Antibody Fv designs against ribosomal protein uL13

The target is large ribosomal subunit protein uL13 from Methanococcus maripaludis: MVVVNAENAVVGRLASYVAKLALSGEEITVVNAEKAIMTGNKEYIFQKYVQLRTRKSISNPKKMGPKYPRRPDDIVRRVIRGMLPYKKPRGVEAFKKIKIEVGVPEGVSIDINLGSAPNTIKYVTVGELSQFLGAKF

The starting binder is an antibody Fv: VH: QVQLQQSGAELVKPGASVKLSCKASGYTDTLYLMNWVRQRPEQGLEWIGWIMPINGETQYNEKFKGKATLTTDTSSSTAYMQLSRLTSEDSAVYFCARLDLPNMEDYWGQGTLVTVSA VL: DIVMTQSPATLSVTPGDRVSLSCRASQSIYELLHWYQQKSHESPRLLIKYATTLMSGIPSRFSGSGSGSDFTLSINSVEPEDVGVYYCQNITLLSMTFGAGTKLELK

The two are predicted to dock like this:
């Protein structure tokens, strides 16, 4: 099992890395999901994620479709899912090998740090996005 | 330029219900929330809840669940708030406030005075 | 729900004074806070969005600071026209609650 620290890691790069490890057969736990970052304008990112939650059901246009997640761990999990062939057996099996945690669970040691110090770029953390969306974590 | 026009003052008896309206004019292509806010005489602002007109999703302050019901009619660009089982404590000015999500800036209606008197 | 606590309740000032108004959230809301001014018999006016961003048309004597759970609205040199009540608002989608307000008045 490989423990990956998401702190200061760009979510897209984090998700690509984790997806590749899972497809190779590794079991992965991602920690500090709320501290992962999304680069770009905060207001644009907020609008994007609200819009993802407004989609109608494909099978019944008069109903809401599946809701996009609000919690940091679920948001990161959804991005990773998009990096996998999750509709096929090998993608499903790889996805099952991935656990996402808010913070660092007791007794867990970090094996890999993917983050860097992004002091010169605009970004928002997954935690702030989650708080805006109304998650409790 | 978005302008919000709220319905006129209401004088009602205790136990009654009232339905307030907030009509938006101007361009409405923007993703937004319609907030409702109560201000009792000489008191602060109290958030009641919001409705997202595009899908009808609502969120309520726990204090107002069961008291307030938010709806919208997108064809007329009008948001509604029904207040039920009115008491003298519900006498207040009620504002609608549109929050535009692209820039997180808002526009406020002029307020509607509701007076509950025996 | 997230509780927003403002202090002081009333602030009596002389024109030219430098003042600070406090707002505290019951849990971290990062920078997800708006500041409003409400003058007598008027609708609230947005002064500062996202804790620190001054709205267009608002005098530069107003500024906002803080993040997490502690926030401050500052007026560098109060003018008579600044009389009114100031509110902070949590802008998280599930709990857009206001503080009780700080009344700014002239001595």
């Amino acid at each position: 099992m490989v423990v990956v620290n998401a702190e200061n890691a760009v979510v897209g790069r984090l998700a690509s890395y984790v997806a590749k490890l899972a497809l190779s057969g590794e079991e992965i736990t991602v920690v500090n999901a709320e501290k992962a970052i999304m680069t770009g304008n905060k207001e644009y990112i907020f609008q994007k994620y609200v819009q993802l939650r407004t989609r109608k059901s494909i099978s019944n246009p008069k109903k809401m479709g599946p809701k996009y997640p609000r919690r940091p761990d679920d948001i990161v999990r959804r991005v990773i899912r998009g990096m996998l062939p999750y509709k096929k057996p090998r993608g499903v099996e790889a996805f099952k090998k991935i656990k996402i945690e808010v913070g660092v669970p007791e007794g867990v040691s970090i094996d890999i740090n993917l983050g860097s110090a992004p002091n010169t770029i605009k970004y928002v953390t997954v935690g702030e996005l989650s708080q805006f969306l109304g998650a409790k974590f | 330029q978005v302008q919000l026009q709220q319905s006129g003052a209401e004088l009602v008896k205790p136990g009654a219900s009232v339905k307030l309206s907030c009509k938006a004019s101007g361009y409405t292509d923007t993703l937004y929330l319609m907030n409702w806010v109560r201000q009792r005489p000489e008191q602060g602002l109290e958030w009641i809840g919001w409705i997202m007109p595009i899908n009808g999703e609502t969120q309520y302050n726990e204090k107002f669940k069961g008291k307030a019901t938010l709806t919208t009619d997108t064809s007329s660009s009008t948001a509604y708030m029904q207040l039920s089982r009115l008491t003298s404590e519900d006498s207040a000015v009620y504002f609608c406030a549109r929050l535009d999500l692209p820039n997180m800036e808002d526009y406020w209606g002029q307020g509607t005075l509701v007076t509950v008197s025996a | 729900d997230i509780v927003m606590t403002q202090s002081p309740a009333t602030l009596s000032v002389t024109p030219g004074d430098r003042v600070s108004l406090s707002c505290r959230a019951s849990q971290s809301i990062y920078e997800l806070l708006h500041w409003y001014q409400q003058k007598s018999h008027e609708s609230p006016r947005l002064l500062i969005k996202y804790a620190t961003t001054l709205m267009s048309g608002i005098p530069s004597r107003f500024s906002g600071s803080g993040s997490g759970s502690d926030f401050t609205l500052s007026i560098n040199s109060v003018e008579p026209e600044d009389v009114g009540v100031y509110y902070c608002q949590n802008i998280t989608l599930l709990s857009m609650t206001f503080g009780a307000g700080t009344k700014l008045e002239l001595k």

The site spans two target helices, one running through Lys42, Glu43, Phe46, Gln47, Val50 and Thr54, the other through Glu128, Gln131, Phe132 and Leu133, followed by a tail from Gly134 to Phe137. The heavy chain lies mostly over the stretch from Gln47 to Thr54, and the light chain covers the region around Phe46 and the second helix. Residues are numbered sequentially along each chain, not by an antibody scheme. All structures and effects here are computed, not measured. Each design is made from, and compared with, the best design so far.

Light-chain Y30F is worth a look, because it is predicted to impair binding. Tyr30 in CDR-L1 rests against target Gly127, Glu128 and Gln131. Phenylalanine keeps those contacts, but nearby light-chain Leu32 loses touch with Glu128. The missing hydroxyl may help seat the loop on this polar surface, though no hydrogen bond from it is seen.

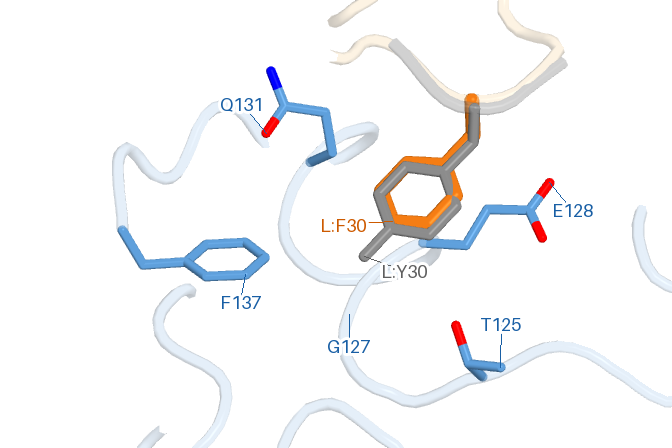
Light-chain Y30F beside target Gly127, Glu128 and Gln131, with the old side chain in gray, the new one in orange and target residues in blue. Here and below, any dashes link polar atoms that lie close in one sampled model; the text follows the consensus of the predictions, so the two can differ.

Light-chain Y50N is expected to lower affinity sharply. Tyr50 in CDR-L2 lies across target Lys42, Glu43 and Phe46, and with asparagine there the complex cannot be modelled reliably. A short amide probably cannot replace a ring that covers both a phenylalanine and the stems of charged side chains.

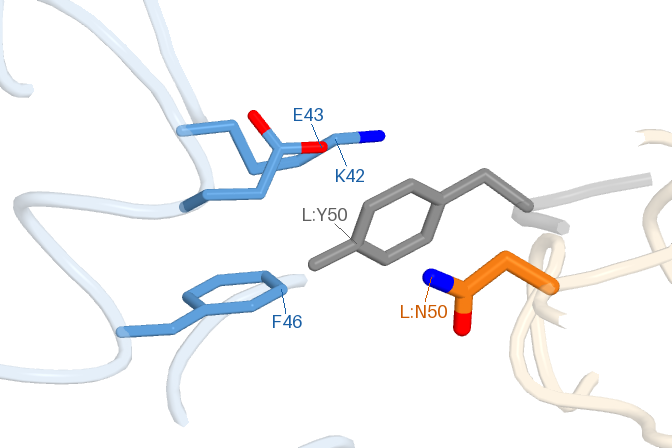
Light-chain Y50N with target Lys42, Glu43 and Phe46.

Light-chain Y50K: a much worse binder in the prediction. Again no dependable pose emerges. Lysine could in principle pair with target Glu43, but it would also sit near Lys42 and offers Phe46 no flat face. Both replacements suggest that the ring is what matters.

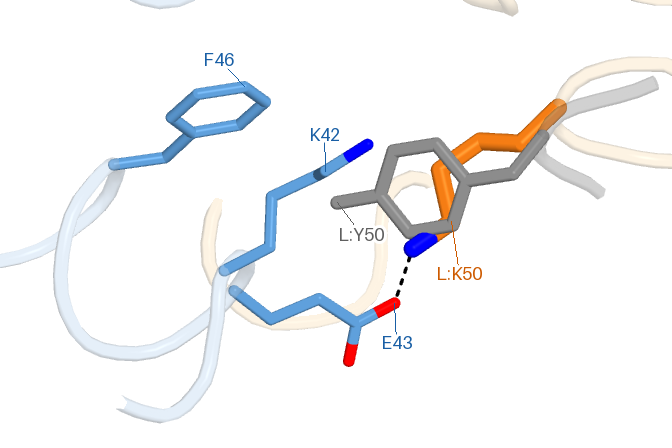
Light-chain Y50K with target Lys42, Glu43 and Phe46.

Light-chain T92Q merits a look, because it severely impairs modelled binding. Thr92 in CDR-L3 sits against target Gln131 and Phe132, whereas the glutamine variant has no convincing placement. There may be too little room here for a longer side chain.

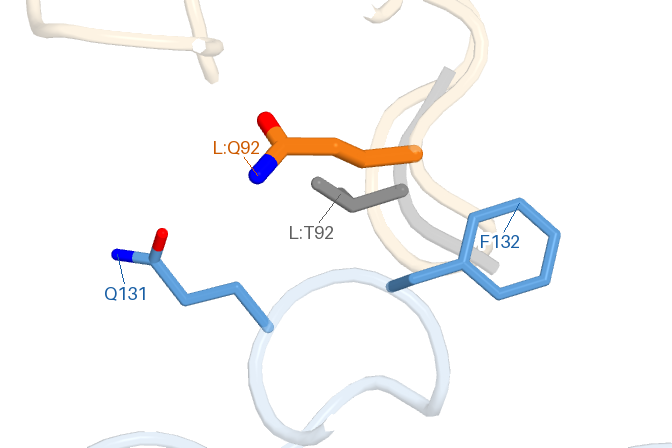
Light-chain T92Q with target Gln131 and Phe132.

Light-chain L93R is expected to reduce affinity greatly. Leu93 contacts target Phe132 and Leu133 while its backbone hydrogen-bonds to that of Phe132. Arginine leaves the docking uncertain, plausibly because it brings a charge onto a hydrophobic patch.

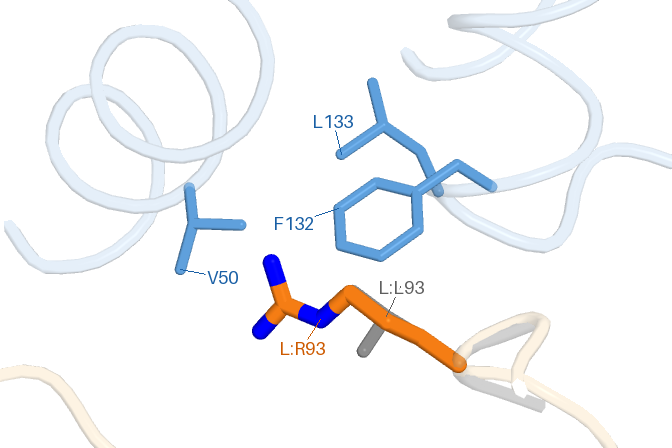
Light-chain L93R laid onto the earlier design's pose, with target Val50, Phe132 and Leu133.

Heavy-chain P102S: a better binder, as predicted. Pro102 in CDR-H3 simply leans on target Gln47. Ser102 makes a backbone hydrogen bond to it, and heavy-chain Leu31 now reaches Gln47 too. Replacing proline frees a backbone NH and loosens the loop, either of which could allow the bond. This mutation is carried forward.

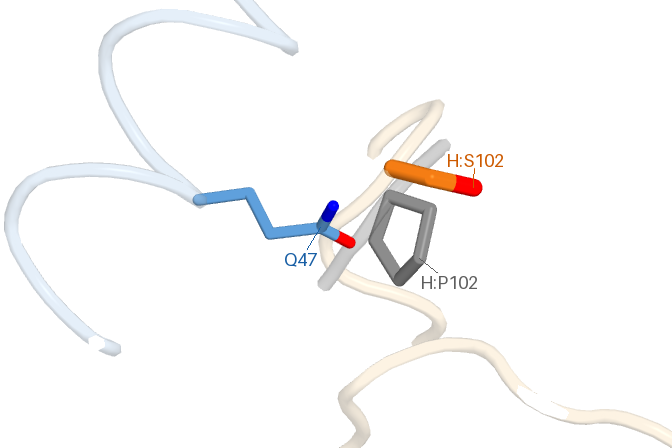
Heavy-chain P102S with target Gln47.

Light-chain E31Y is worth a look, because it hardly moves predicted binding. Glu31 forms a salt bridge with target Lys42 but also sits near the like charge of Glu128. Tyrosine trades both for packing on those residues. Elsewhere in the light chain, Tyr50 gains a hydrogen bond to target Glu43 but leaves Phe46, and Leu32 leaves Glu128. The gains and losses seem to cancel, and Glu31 stays.

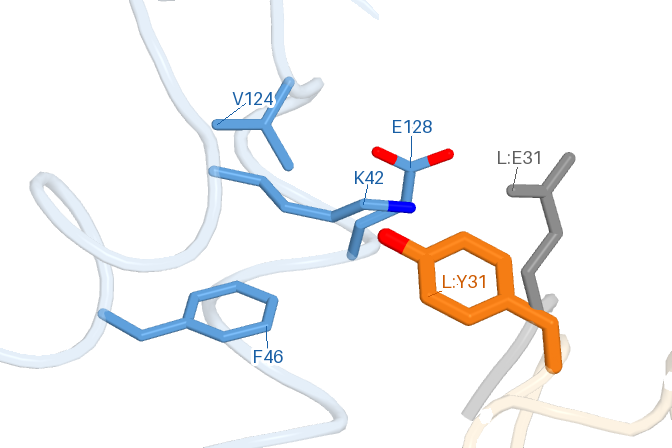
Light-chain E31Y with target Lys42, Phe46 and Glu128.

Light-chain L32R/L93S is expected to lower affinity steeply. Leu32 nestles among target Phe46, Glu128, Gln131 and Phe132, and Leu93 covers Phe132 and Leu133. The double mutant yields no trustworthy pose. Both changes remove hydrophobic cover from Phe132, and their effects cannot be separated.

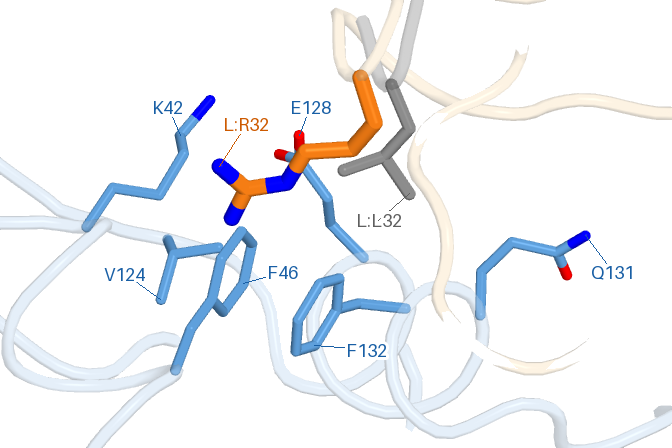
Light-chain L32R laid onto the earlier design's pose, with target Phe46, Glu128, Gln131 and Phe132.

Light-chain Y30L: a far worse binder by computation. Leucine still meets target Glu128 and Gln131 but no longer reaches Gly127. Light-chain Leu32 also slips off Glu128, and Tyr50 off Phe46. This costs more than phenylalanine does, suggesting that a flat ring suits the helix surface left open by the glycine.

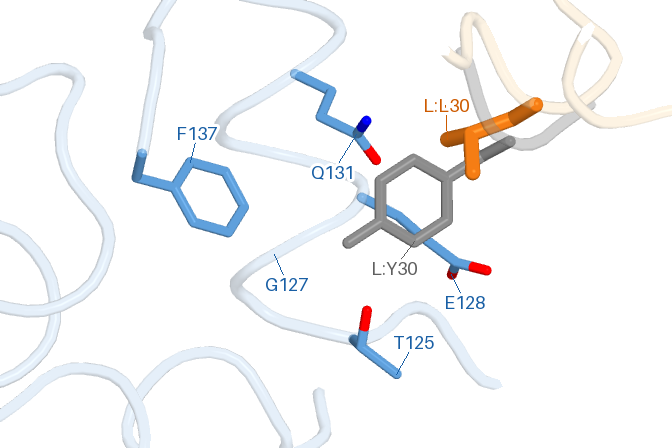
Light-chain Y30L with target Gly127, Glu128 and Gln131.

Light-chain S28L/L93W deserves a look, because it badly impairs predicted binding. In the best design so far, Ser28 in CDR-L1 makes a backbone hydrogen bond to target Gln131, and Leu93 sits on Phe132 and Leu133. The variant cannot be placed with confidence. Tryptophan may be too bulky despite being hydrophobic, but S28L could equally contribute.

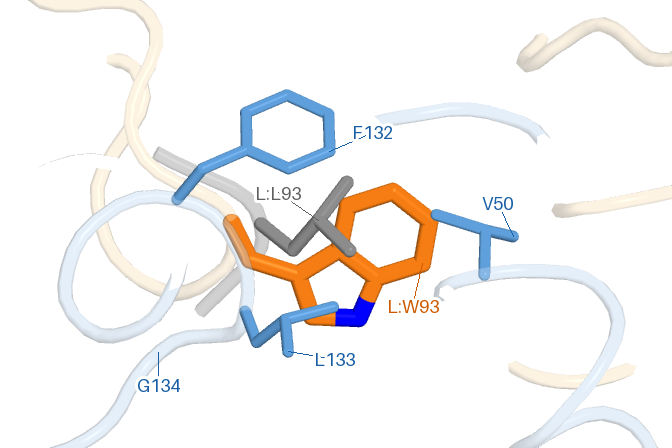
Light-chain L93W with target Val50, Phe132, Leu133 and Gly134.

Light-chain T92M is expected to cut affinity heavily. Thr92, at this stage resting on target Gln131, gives way to a longer side chain, and no reliable complex results. Since polar glutamine and nonpolar methionine fare alike, size looks like the constraint.

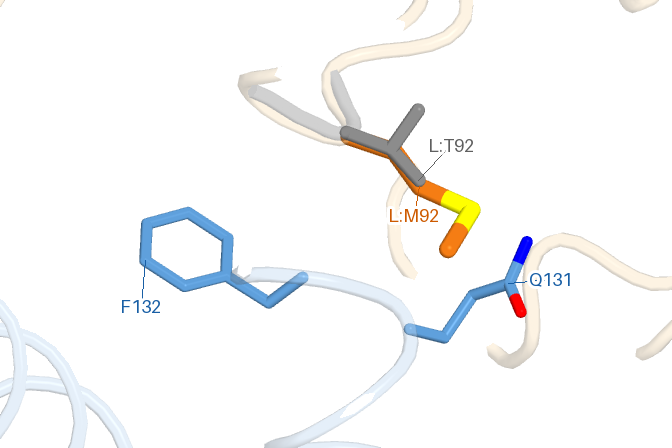
Light-chain T92M laid onto the earlier design's pose, with target Gln131 and Phe132.

Heavy-chain S102T with light-chain L94V: essentially no change in predicted binding. Thr102 touches target Gln47 without the backbone hydrogen bond seen with serine, while Val94 in CDR-L3 contacts Gly134 just as leucine does. Either both changes are mild or they offset each other, so the bond to Gln47 may not be the whole benefit of replacing proline. Neither is kept.

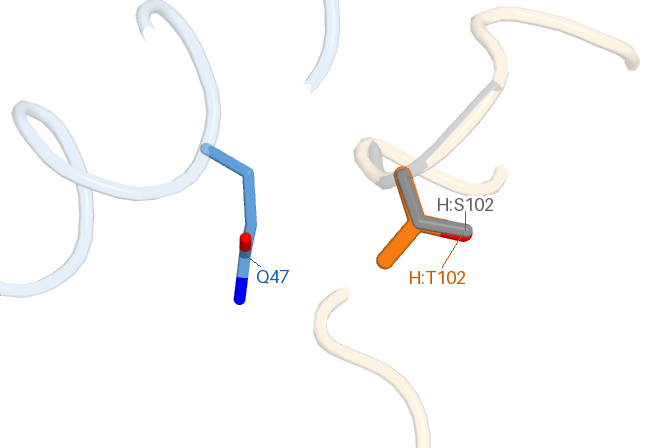
Heavy-chain S102T with target Gln47.

Light-chain L32Q is worth a look, because it strongly impairs computed binding. Glutamine still touches target Phe46 and Phe132 and adds hydrogen bonds to the backbone of Glu128 and Phe132, but gives up leucine's packing on Glu128 and Gln131. The new bonds apparently do not repay the cost of putting a polar amide between aromatic rings.

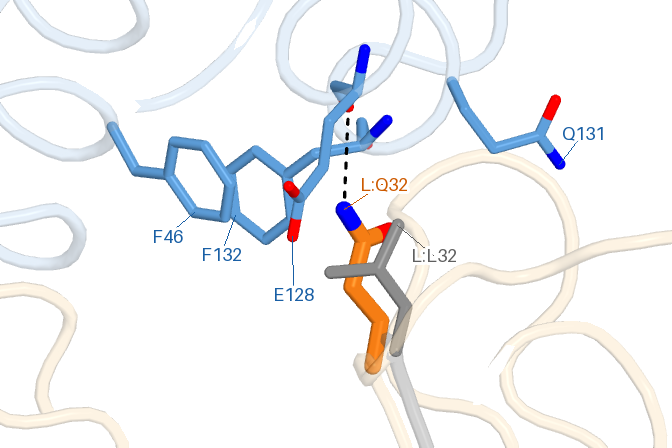
Light-chain L32Q with target Phe46, Glu128, Gln131 and Phe132.

Light-chain L94R is expected to raise affinity. Leu94 touches only target Gly134. Arginine keeps that contact, hydrogen-bonds to the Gly134 backbone and extends to Lys136. A long hydrogen-bond donor seems to suit the tail, enough to outweigh the like charge of nearby target Arg70. This mutation joins heavy-chain P102S in the best design so far.

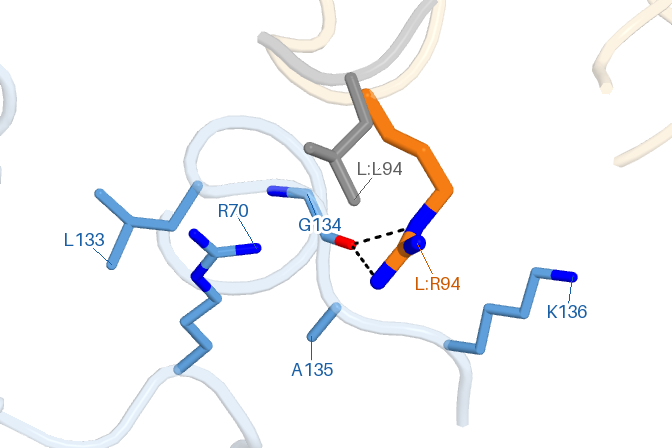
Light-chain L94R with target Arg70, Gly134 and Lys136.

Heavy-chain I54R with light-chain T92S: a better binder in the model. Ile54 in CDR-H2 rests on target Thr54, whereas arginine only grazes Gln51. Ser92 replaces threonine's packing on Gln131 with a hydrogen bond to its backbone. Within the light chain, Glu31 gains a backbone hydrogen bond to target Glu128 and Ile91 reaches Phe132, while Ser28 loses its bond to Gln131. A smaller residue at 92 may let the loops settle closer, but neither mutation is tested alone, so the credit belongs to the pair. Both are kept.

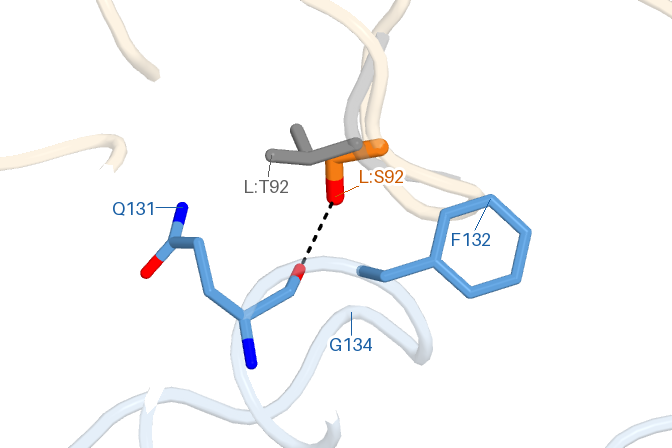
Light-chain T92S with target Gln131, Phe132 and Gly134.

Light-chain Y30V merits a look, because it greatly impairs predicted binding. Tyr30 now spans target Gly127, Glu128, Gln131 and Phe137, and valine retains only Glu128. Light-chain Ser28 recovers its bond to Gln131, but the new contacts of Glu31 and Ile91 disappear. As with leucine, an aliphatic side chain seems unable to cover this surface, and Tyr30 stays.

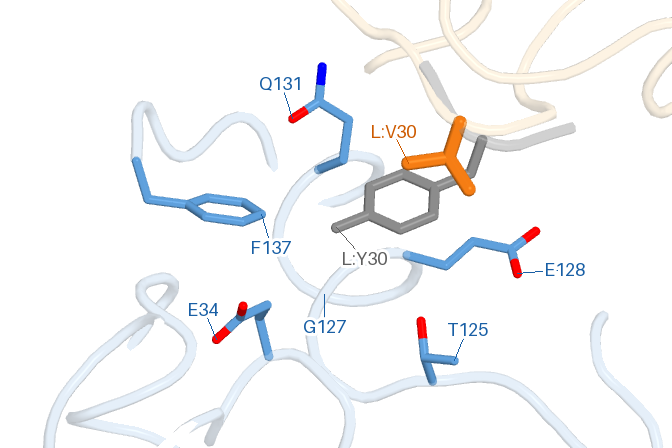
Light-chain Y30V with target Gly127, Glu128, Gln131 and Phe137.

The best design overall carries heavy-chain I54R/P102S and light-chain T92S/L94R. It has a confidently modelled interface and is predicted to bind far better than the start.

Its sequence is: VH: QVQLQQSGAELVKPGASVKLSCKASGYTDTLYLMNWVRQRPEQGLEWIGWIMPRNGETQYNEKFKGKATLTTDTSSSTAYMQLSRLTSEDSAVYFCARLDLSNMEDYWGQGTLVTVSA VL: DIVMTQSPATLSVTPGDRVSLSCRASQSIYELLHWYQQKSHESPRLLIKYATTLMSGIPSRFSGSGSGSDFTLSINSVEPEDVGVYYCQNISLRSMTFGAGTKLELK

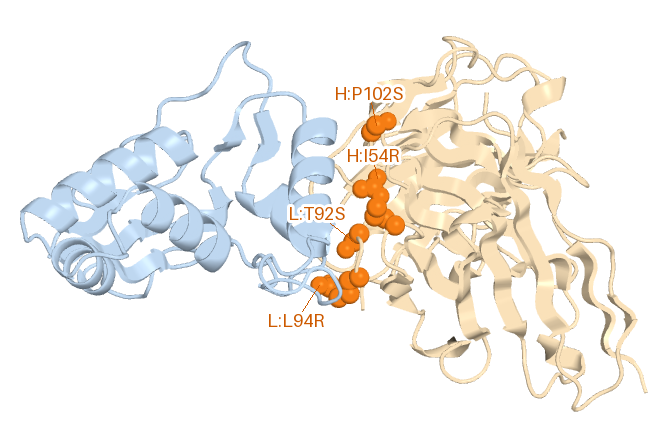
The whole final complex, with the target in pale blue, the binder in pale orange and the side chains that differ from the start as orange spheres.

The predictions favor a binder that covers target Phe46, Phe132 and Leu133 with medium-sized hydrophobic side chains, here light-chain Leu32 and Leu93. They also favor tyrosine at light-chain 30, over Gly127 to Gln131, and at light-chain 50, over Lys42, Glu43 and Phe46. Light-chain 92 should be small, with serine able to bond to the Gln131 backbone. Around this core, they favor serine over proline at heavy-chain 102, facing Gln47, and arginine at light-chain 94, reaching the tail at Gly134. Light-chain 31 accepts glutamate or tyrosine, and the separate value of arginine at heavy-chain 54 is unresolved. The changes to avoid are removing either tyrosine ring, lengthening light-chain 92, and putting polar or charged side chains on the hydrophobic patch, even when they offer new hydrogen bonds.